The target is a YHS domain protein from Alphaproteobacteria.

Target sequence: MTKTTSFTKSLLGGLAFSVALATSSLAAGVDVNASSTGLAMQGYDPVAYFTEGEANKGSYKLTSTFDEATYWFTSEENKELFEANPEAYVPAYGGYCAFGAAMGFKFDGDPHQWKIVDDVLYLNLSKDIQERWVEDIPGYIEKADVNWETIEDAAPAELLQ

Starting minibinder sequence: VTLADLDRNDRQLLALLRLYERAARTGVGIDASDPDVAFFYEAFREHLAERIEELAEERRRRQ

Here is the predicted structure of the unmutated complex.
Amino acid sequence: MTKTTSFTKSLLGGLAFSVALATSSLAAGVDVNASSTGLAMQGYDPVAYFTEGEANKGSYKLTSTFDEATYWFTSEENKELFEANPEAYVPAYGGYCAFGAAMGFKFDGDPHQWKIVDDVLYLNLSKDIQERWVEDIPGYIEKADVNWETIEDAAPAELLQ
Amino acid sequence: VTLADLDRNDRQLLALLRLYERAARTGVGIDASDPDVAFFYEAFREHLAERIEELAEERRRRQ
């Protein structure tokens, strides 16, 4: 196998197969804020916000996958609640900052900067951003909902061009 | 302090700052006069400045 011939073999055929398979096997979509291994919310339990009113880090031994991202839980009970209805517990905008989404960007939501509004979990990037966000929650949600239709499938870096 | 010292989130913030500054200079792109955009820029500029200062202090302590 020679290094100089990698360009010339049926590159699109051979490399495209390998690359496409590798990229699809890695993917939580860009619509969910997940690590390179697919871990959502930095391992914080999405159910705990609703049941415990706190940001609690889950266990790597208690996991469930939804929408190609992996979630961790603090207890079997939380895991079971999630599996019965994951849409009830996943954060809005894939766990990206809700204010950032209102501005058309994808920034990490901080699991400690959270708020439940009308039974939906929202994350914010920082305390200062959350303080601004709470000044007009309905307005920022409306902007983010509209923006999300166009940015959902875009990578975070693509939005910063 | 170098770009290699910044984590992914810090690098994204820097990219946003550059985008905002270009829009403010040229009048093209995001609306730099929008109060929410201006708030976003100022909050991120302050955060990044604090982050850089923290990294610089950590380096001095190790050397």

Every structure and binding outcome here comes from prediction, and none has been measured.

## Candidate 1: p.Arg22Lys

Arg22, on the binder's first helix, only grazes the target's Gln161. Is binding lost with p.Arg22Lys? No, it is predicted to hold. Lysine finds no lasting partner, so the original contact probably matters little. The starting design remains the current lead.

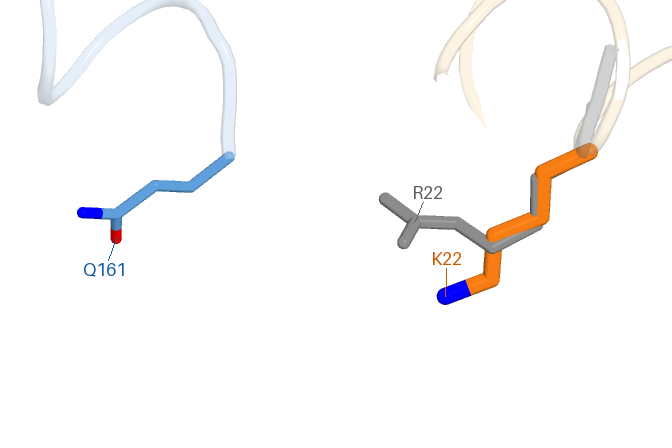
The p.Arg22Lys change beside target Gln161, with the old side chain in gray, the new one in orange and the target in blue. Dashes in these pictures mark polar contacts in a single prediction; some don't hold up in repeat predictions, and the text doesn't count them.

## Candidate 2: p.Leu16Phe

Leu16, also on the first helix, rests against target Phe105, Phe107 and Leu160. Is p.Leu16Phe beneficial, detrimental or neutral? Strongly beneficial, the prediction says, and this candidate becomes the current lead.

Phenylalanine keeps the same three partners, while binder Ala43 gains a contact with target Ile129. The larger, flat ring likely fills this hydrophobic patch better and suits its aromatic neighbors.

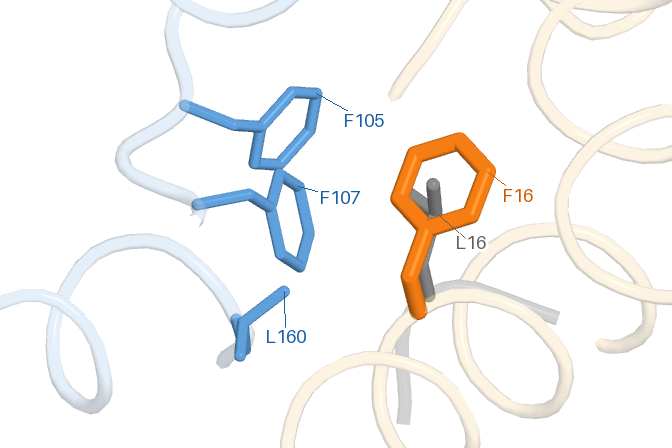
The p.Leu16Phe change among target Phe105, Phe107 and Leu160.

## Candidate 3: p.Asp36Glu

On the binder's second helix, Asp36 forms salt bridges with target Arg132 and Lys143, hydrogen-bonds to Tyr140, and lies against that residue, Phe99 and Met103. Is binding up, down or flat after p.Asp36Glu? Down, in the model, so aspartate stays.

Glutamate loses Lys143 and Phe99, and binder Pro35 loses its backbone hydrogen bond to target Arg132. The charge is the same, which suggests that one extra methylene puts the carboxylate out of register.

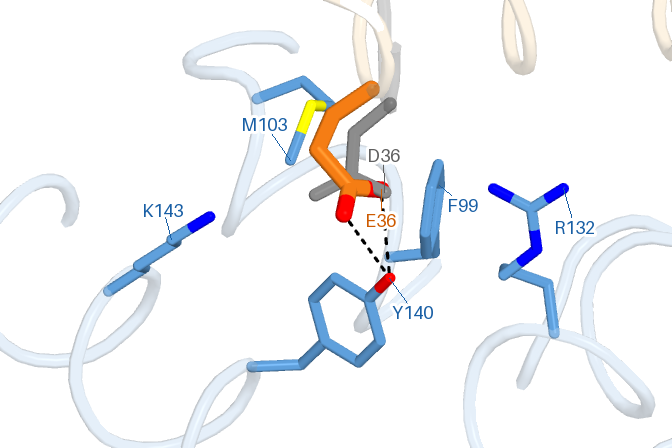
The p.Asp36Glu change with target Phe99, Met103, Arg132, Tyr140 and Lys143.

## Candidate 4: p.Arg8Met

Arg8, on the first helix, makes a salt bridge with target Asp108. Does p.Arg8Met raise, lower or preserve binding? It preserves predicted binding and is not carried forward. Methionine has no stable contact, and binder Ala43 parts from target Ile129. The bridge may be worth little because water competes for both charges.

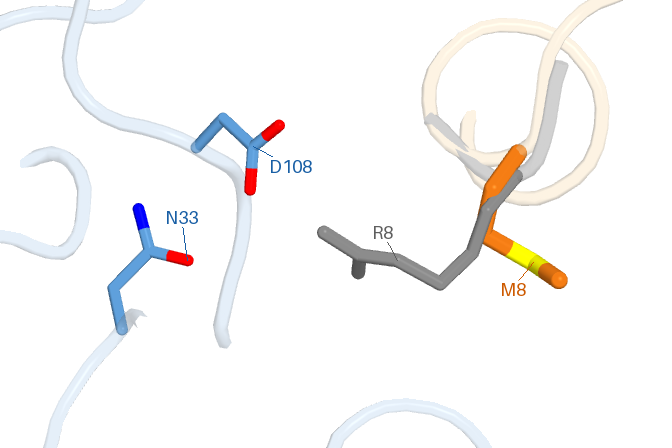
The p.Arg8Met change near target Asn33 and Asp108.

## Candidate 5: p.Arg22Thr

The current lead still has Arg22 brushing target Gln161. Does p.Arg22Thr cost any binding? No, the prediction is about the same, and arginine stays. Like lysine, threonine makes no lasting contact, another sign that this position is peripheral.

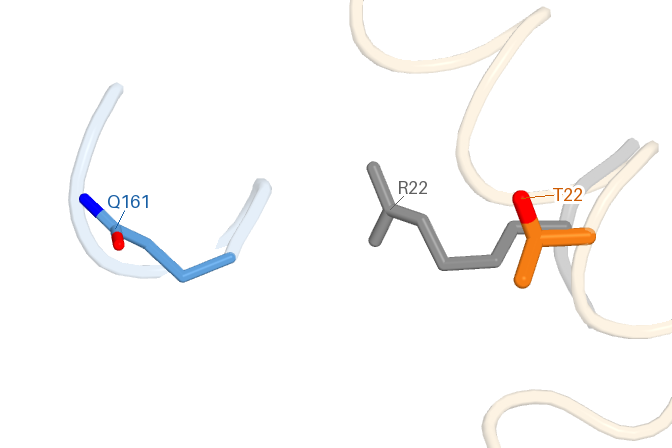
The p.Arg22Thr change beside target Gln161.

## Candidate 6: p.Gln12Ala

Gln12, on the first helix, leans on target Phe107 and Leu160. Would you call p.Gln12Ala helpful, harmful or neutral? Neutral, as modelled, leaving the current lead in place. Alanine still meets Phe107 but no longer reaches Leu160, so the outer part of glutamine seems dispensable.

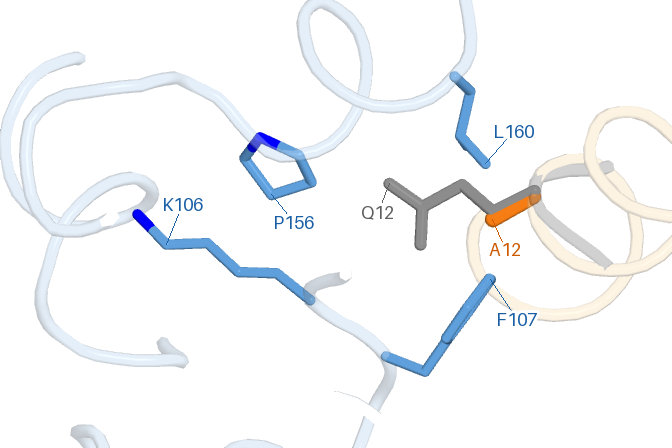
The p.Gln12Ala change with target Lys106, Phe107, Pro156 and Leu160.

## Candidate 7: p.Phe39Glu

Phe39, on the second helix, nestles against target Phe99, Ile129 and Arg132. Which way does binding go after p.Phe39Glu? Sharply down in the prediction, so phenylalanine stays.

Glutamate gives up that packing and sits near the like charge of target Glu135, while binder Glu50 ends up near target Asp128. Binder Phe16, Pro35 and Asp36 also lose contacts, although Asn9 gains a hydrogen bond to the backbone of target Asp108. Lost hydrophobic packing and added repulsion probably both contribute.

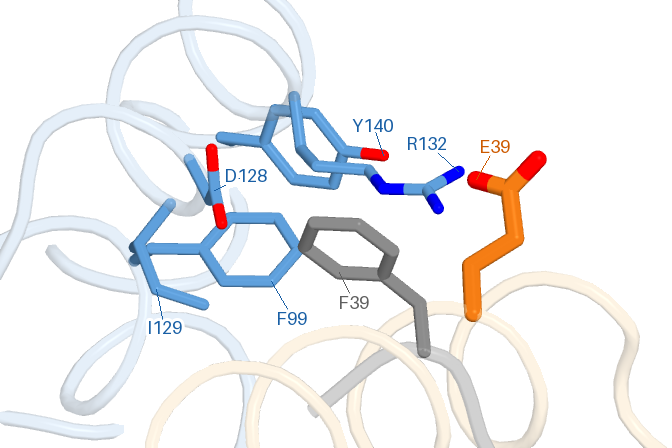
The p.Phe39Glu change with target Phe99, Asp128, Ile129, Arg132 and Tyr140.

## Candidate 8: p.Asn9Asp

Consider p.Asn9Asp, at a first-helix residue that touches target Asp108. Does it strengthen, weaken or preserve binding? Computed binding is preserved, and the change is set aside. Aspartate puts a like charge beside Asp108, the binder shifts its pose, and its Ala43 leaves target Ile129. The contacts do not explain why this costs so little.

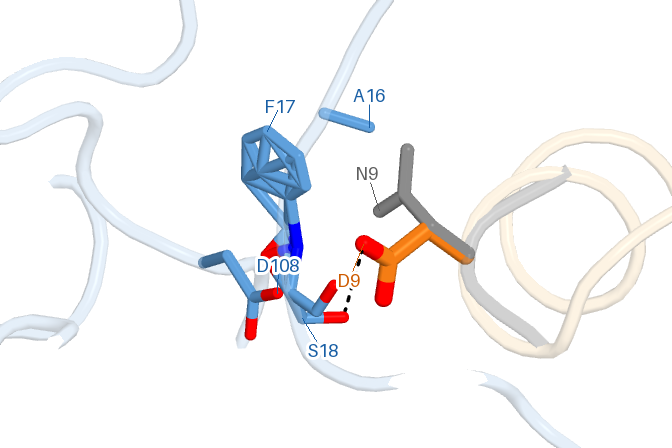
The p.Asn9Asp change, with the old binder laid onto the new pose, near target Ala16, Phe17, Ser18 and Asp108.

## Candidate 9: p.Val37Met

Val37, on the second helix, scarcely reaches target Met103. Is binding lost with p.Val37Met? No, predicted binding improves, and Met37 joins Phe16 in the current lead.

Methionine settles against both Met103 and Phe105 of the target. Its longer, flexible side chain plausibly spans a gap to this nonpolar surface that short, branched valine leaves open.

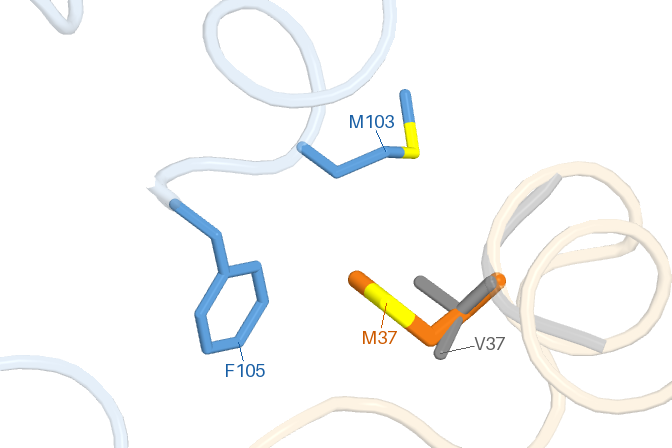
The p.Val37Met change beside target Met103 and Phe105.

## Candidate 10: p.Asp10Glu

Asp10, on the first helix, has no regular partner on the target. Is p.Asp10Glu beneficial, detrimental or neutral? Neutral by prediction, and it is not kept. Glutamate stays clear of the target too, so its extra length presumably has nothing to disturb.

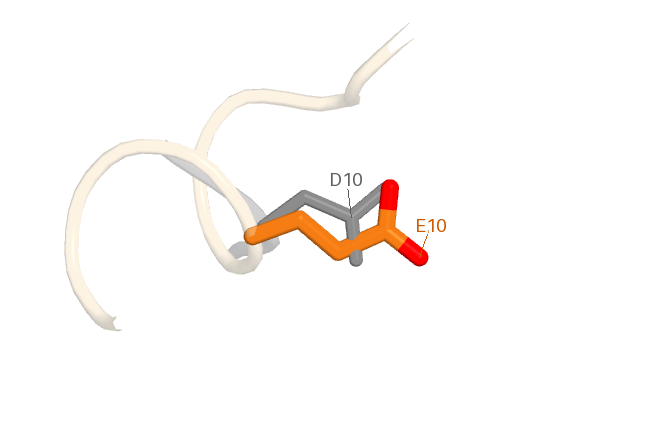
The p.Asp10Glu change, with no target residue near enough to draw.

## Candidate 11: p.Ala15Ile

Ala15, on the first helix, sits against target Leu160. Up, down or flat: where is binding after p.Ala15Ile? Flat in the model, so alanine stays.

Isoleucine still meets Leu160. Binder Asn9 and His47 pick up target Asp108 and Leu125 respectively, while binder Leu19 loses target Phe105. These gains and losses may cancel.

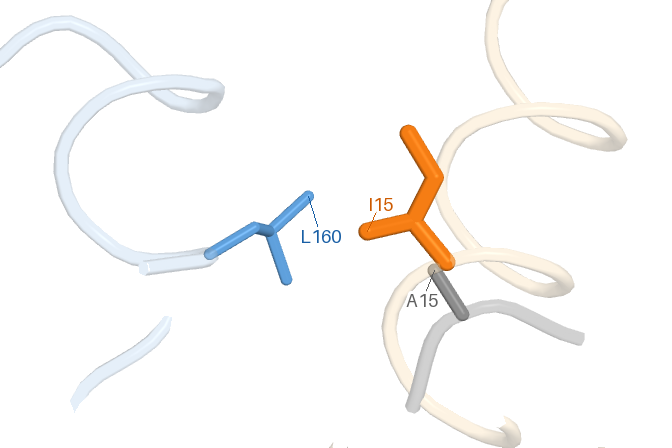
The p.Ala15Ile change beside target Leu160.

## Candidate 12: p.Glu46Pro

Glu46, on the second helix, lies close to another negative charge, target Asp128. Does p.Glu46Pro raise, lower or preserve binding? It lowers predicted binding and is dropped.

Proline removes the charge but makes no lasting target contact. It also lacks the backbone NH that a helix uses for hydrogen bonding, so the damage to the helix likely outweighs any relief from repulsion.

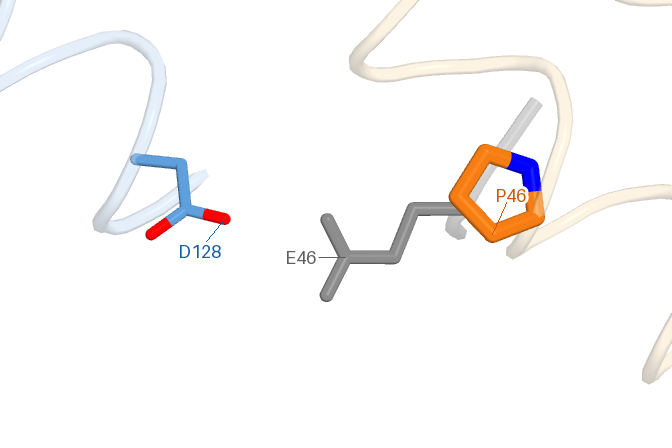
The p.Glu46Pro change near target Asp128.

## Candidate 13: p.Pro35Glu

Pro35, early in the second helix, hydrogen-bonds through its backbone to target Arg132. Does binding suffer with p.Pro35Glu? No, it is expected to hold, and the current lead stands. Glutamate makes the same backbone bond without adding a salt bridge, suggesting that the side chain matters little.

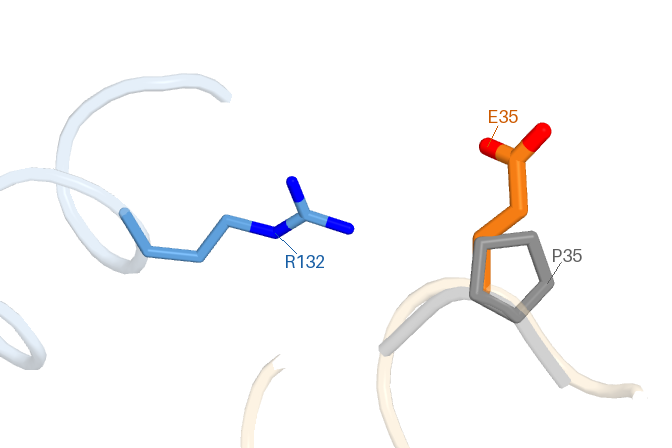
The p.Pro35Glu change beside target Arg132.

## Candidate 14: p.Arg8Leu

Binder Arg8 still pairs with target Asp108. Is p.Arg8Leu a gain, a loss or neither? Neither, according to the prediction, so arginine remains. Leucine, like methionine, gives up the salt bridge and finds no replacement, which supports reading that bridge as optional.

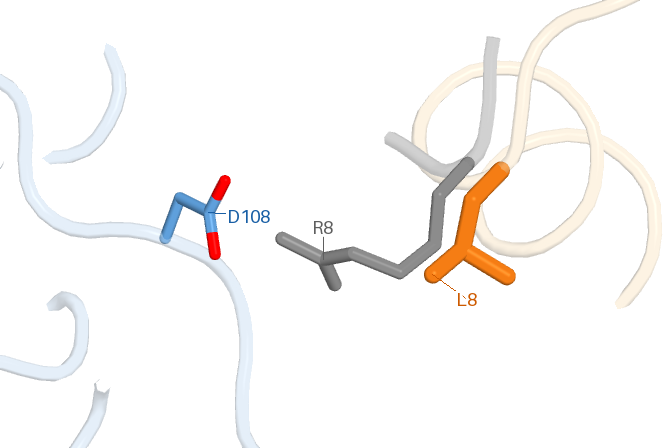
The p.Arg8Leu change near target Asp108.

## Candidate 15: p.Leu19Phe

Leu19, on the first helix, contacts target Phe105 and Leu160. Is binding up, down or flat after p.Leu19Phe? Down, as computed, so leucine stays.

The ring keeps both partners and adds target Gln161, and binder Arg8 and Arg22 gain hydrogen bonds. However, binder Gln12 and Ala15 lose target Leu160, and binder Leu13 loses target Phe107. The extra bulk may pry neighboring parts of the helix off the hydrophobic surface.

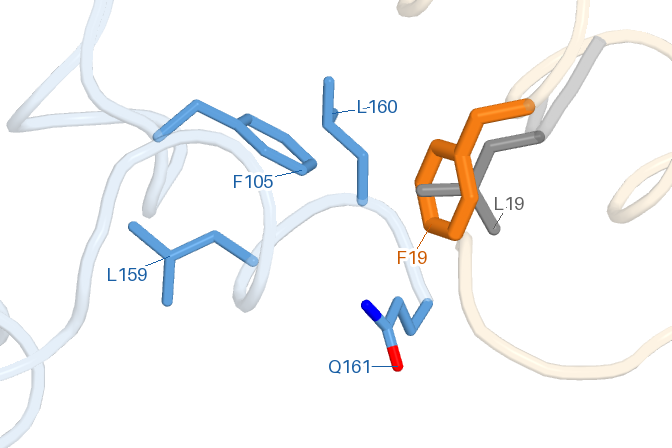
The p.Leu19Phe change with target Phe105, Leu159, Leu160 and Gln161.

## Candidate 16: p.Phe44Val

Consider p.Phe44Val, which replaces a second-helix ring lying against target Phe107 and Leu125. Does it raise, lower or preserve binding? It raises predicted binding greatly, and Val44 joins Phe16 and Met37 in the current lead.

Valine itself only skims Leu125. Binder Leu13 now reaches that target residue, and binder Asn9 rests on target Asp108 and hydrogen-bonds to its backbone. Meanwhile binder Phe16 loses target Leu160, and binder Pro35 loses its bond to target Arg132. One reading is that the ring crowds the interface, and a smaller side chain lets the first helix seat better.

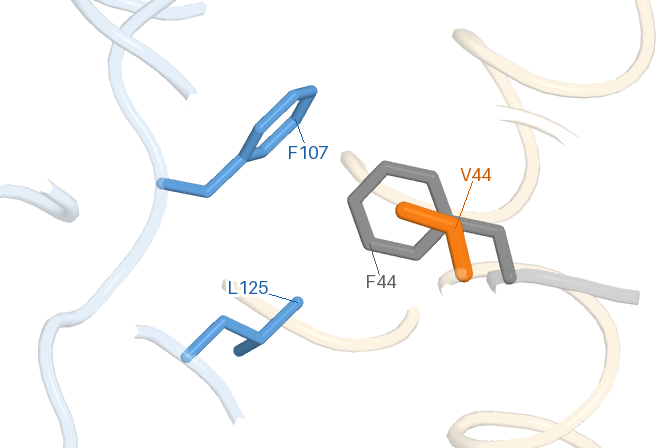
The p.Phe44Val change beside target Phe107 and Leu125.

## Candidate 17: p.Ala43Gly

Ala43, on the second helix, touches target Ile129. Is binding lost with p.Ala43Gly? No, it is preserved in the model, though the change is not adopted. Glycine hardly reaches Ile129, so alanine's methyl group appears to contribute little.

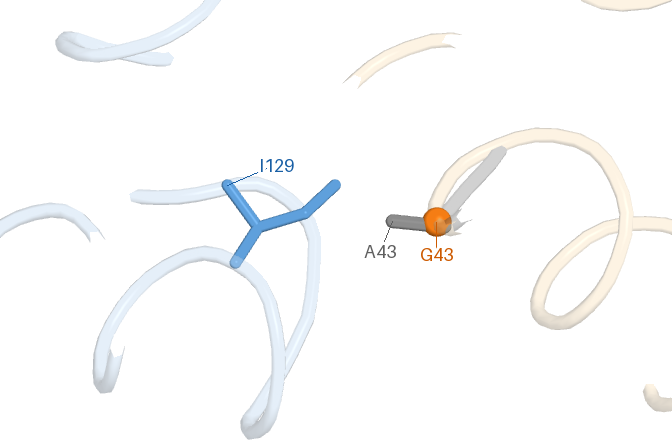
The p.Ala43Gly change beside target Ile129.

## Candidate 18: p.Phe16Trp

Binder Phe16 now lies against target Phe105 and Phe107. Is p.Phe16Trp beneficial, detrimental or neutral? The prediction is neutral, and phenylalanine stays.

Tryptophan keeps both partners and reaches target Leu160, but binder Ala15 loses that same residue and binder Met37 loses target Phe105. Either aromatic seems to suit the site, with the larger one gaining contact at its neighbors' expense.

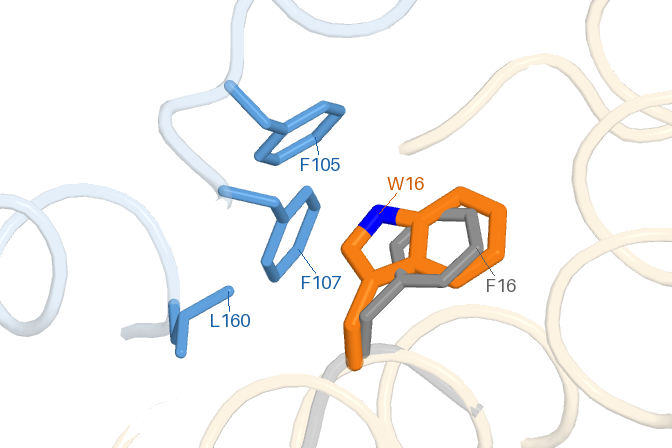
The p.Phe16Trp change among target Phe105, Phe107 and Leu160.

## What this target wants

The best design overall is candidate 16, p.Leu16Phe + p.Val37Met + p.Phe44Val. It is predicted to bind far better than the starting design, and its interface is modelled with confidence.

Final sequence: VTLADLDRNDRQLLAFLRLYERAARTGVGIDASDPDMAFFYEAVREHLAERIEELAEERRRRQ

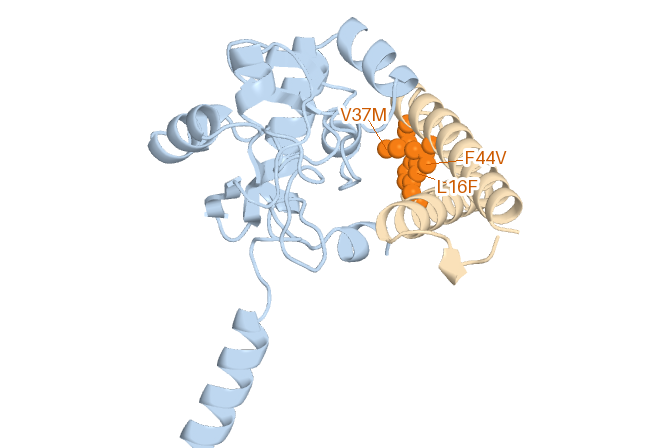
The final complex, with the target in pale blue, the binder in pale orange and the side chains changed from the start as orange spheres.

The predictions favor a closely fitted hydrophobic face over the target's Phe99, Met103, Phe105, Phe107, Ile129 and Leu160. On the binder, that means an aromatic ring at 16, a long nonpolar side chain such as methionine at 37, and phenylalanine over an acid at 39. Binder Phe40 also sits in this core, though no candidate tests it. Size has to match the site: valine is favored over phenylalanine at 44, as is leucine at 19.

Among polar contacts, the predictions favor the short aspartate at binder position 36, paired with target Arg132, Tyr140 and Lys143. Binder positions 8, 9, 10, 12, 15, 22, 35 and 43 tolerate the changes tried without a clear gain. The changes to avoid, by these predictions, are a negative charge at 39, a longer acid at 36, a bulky ring at 19 or 44, and proline within the helix at 46.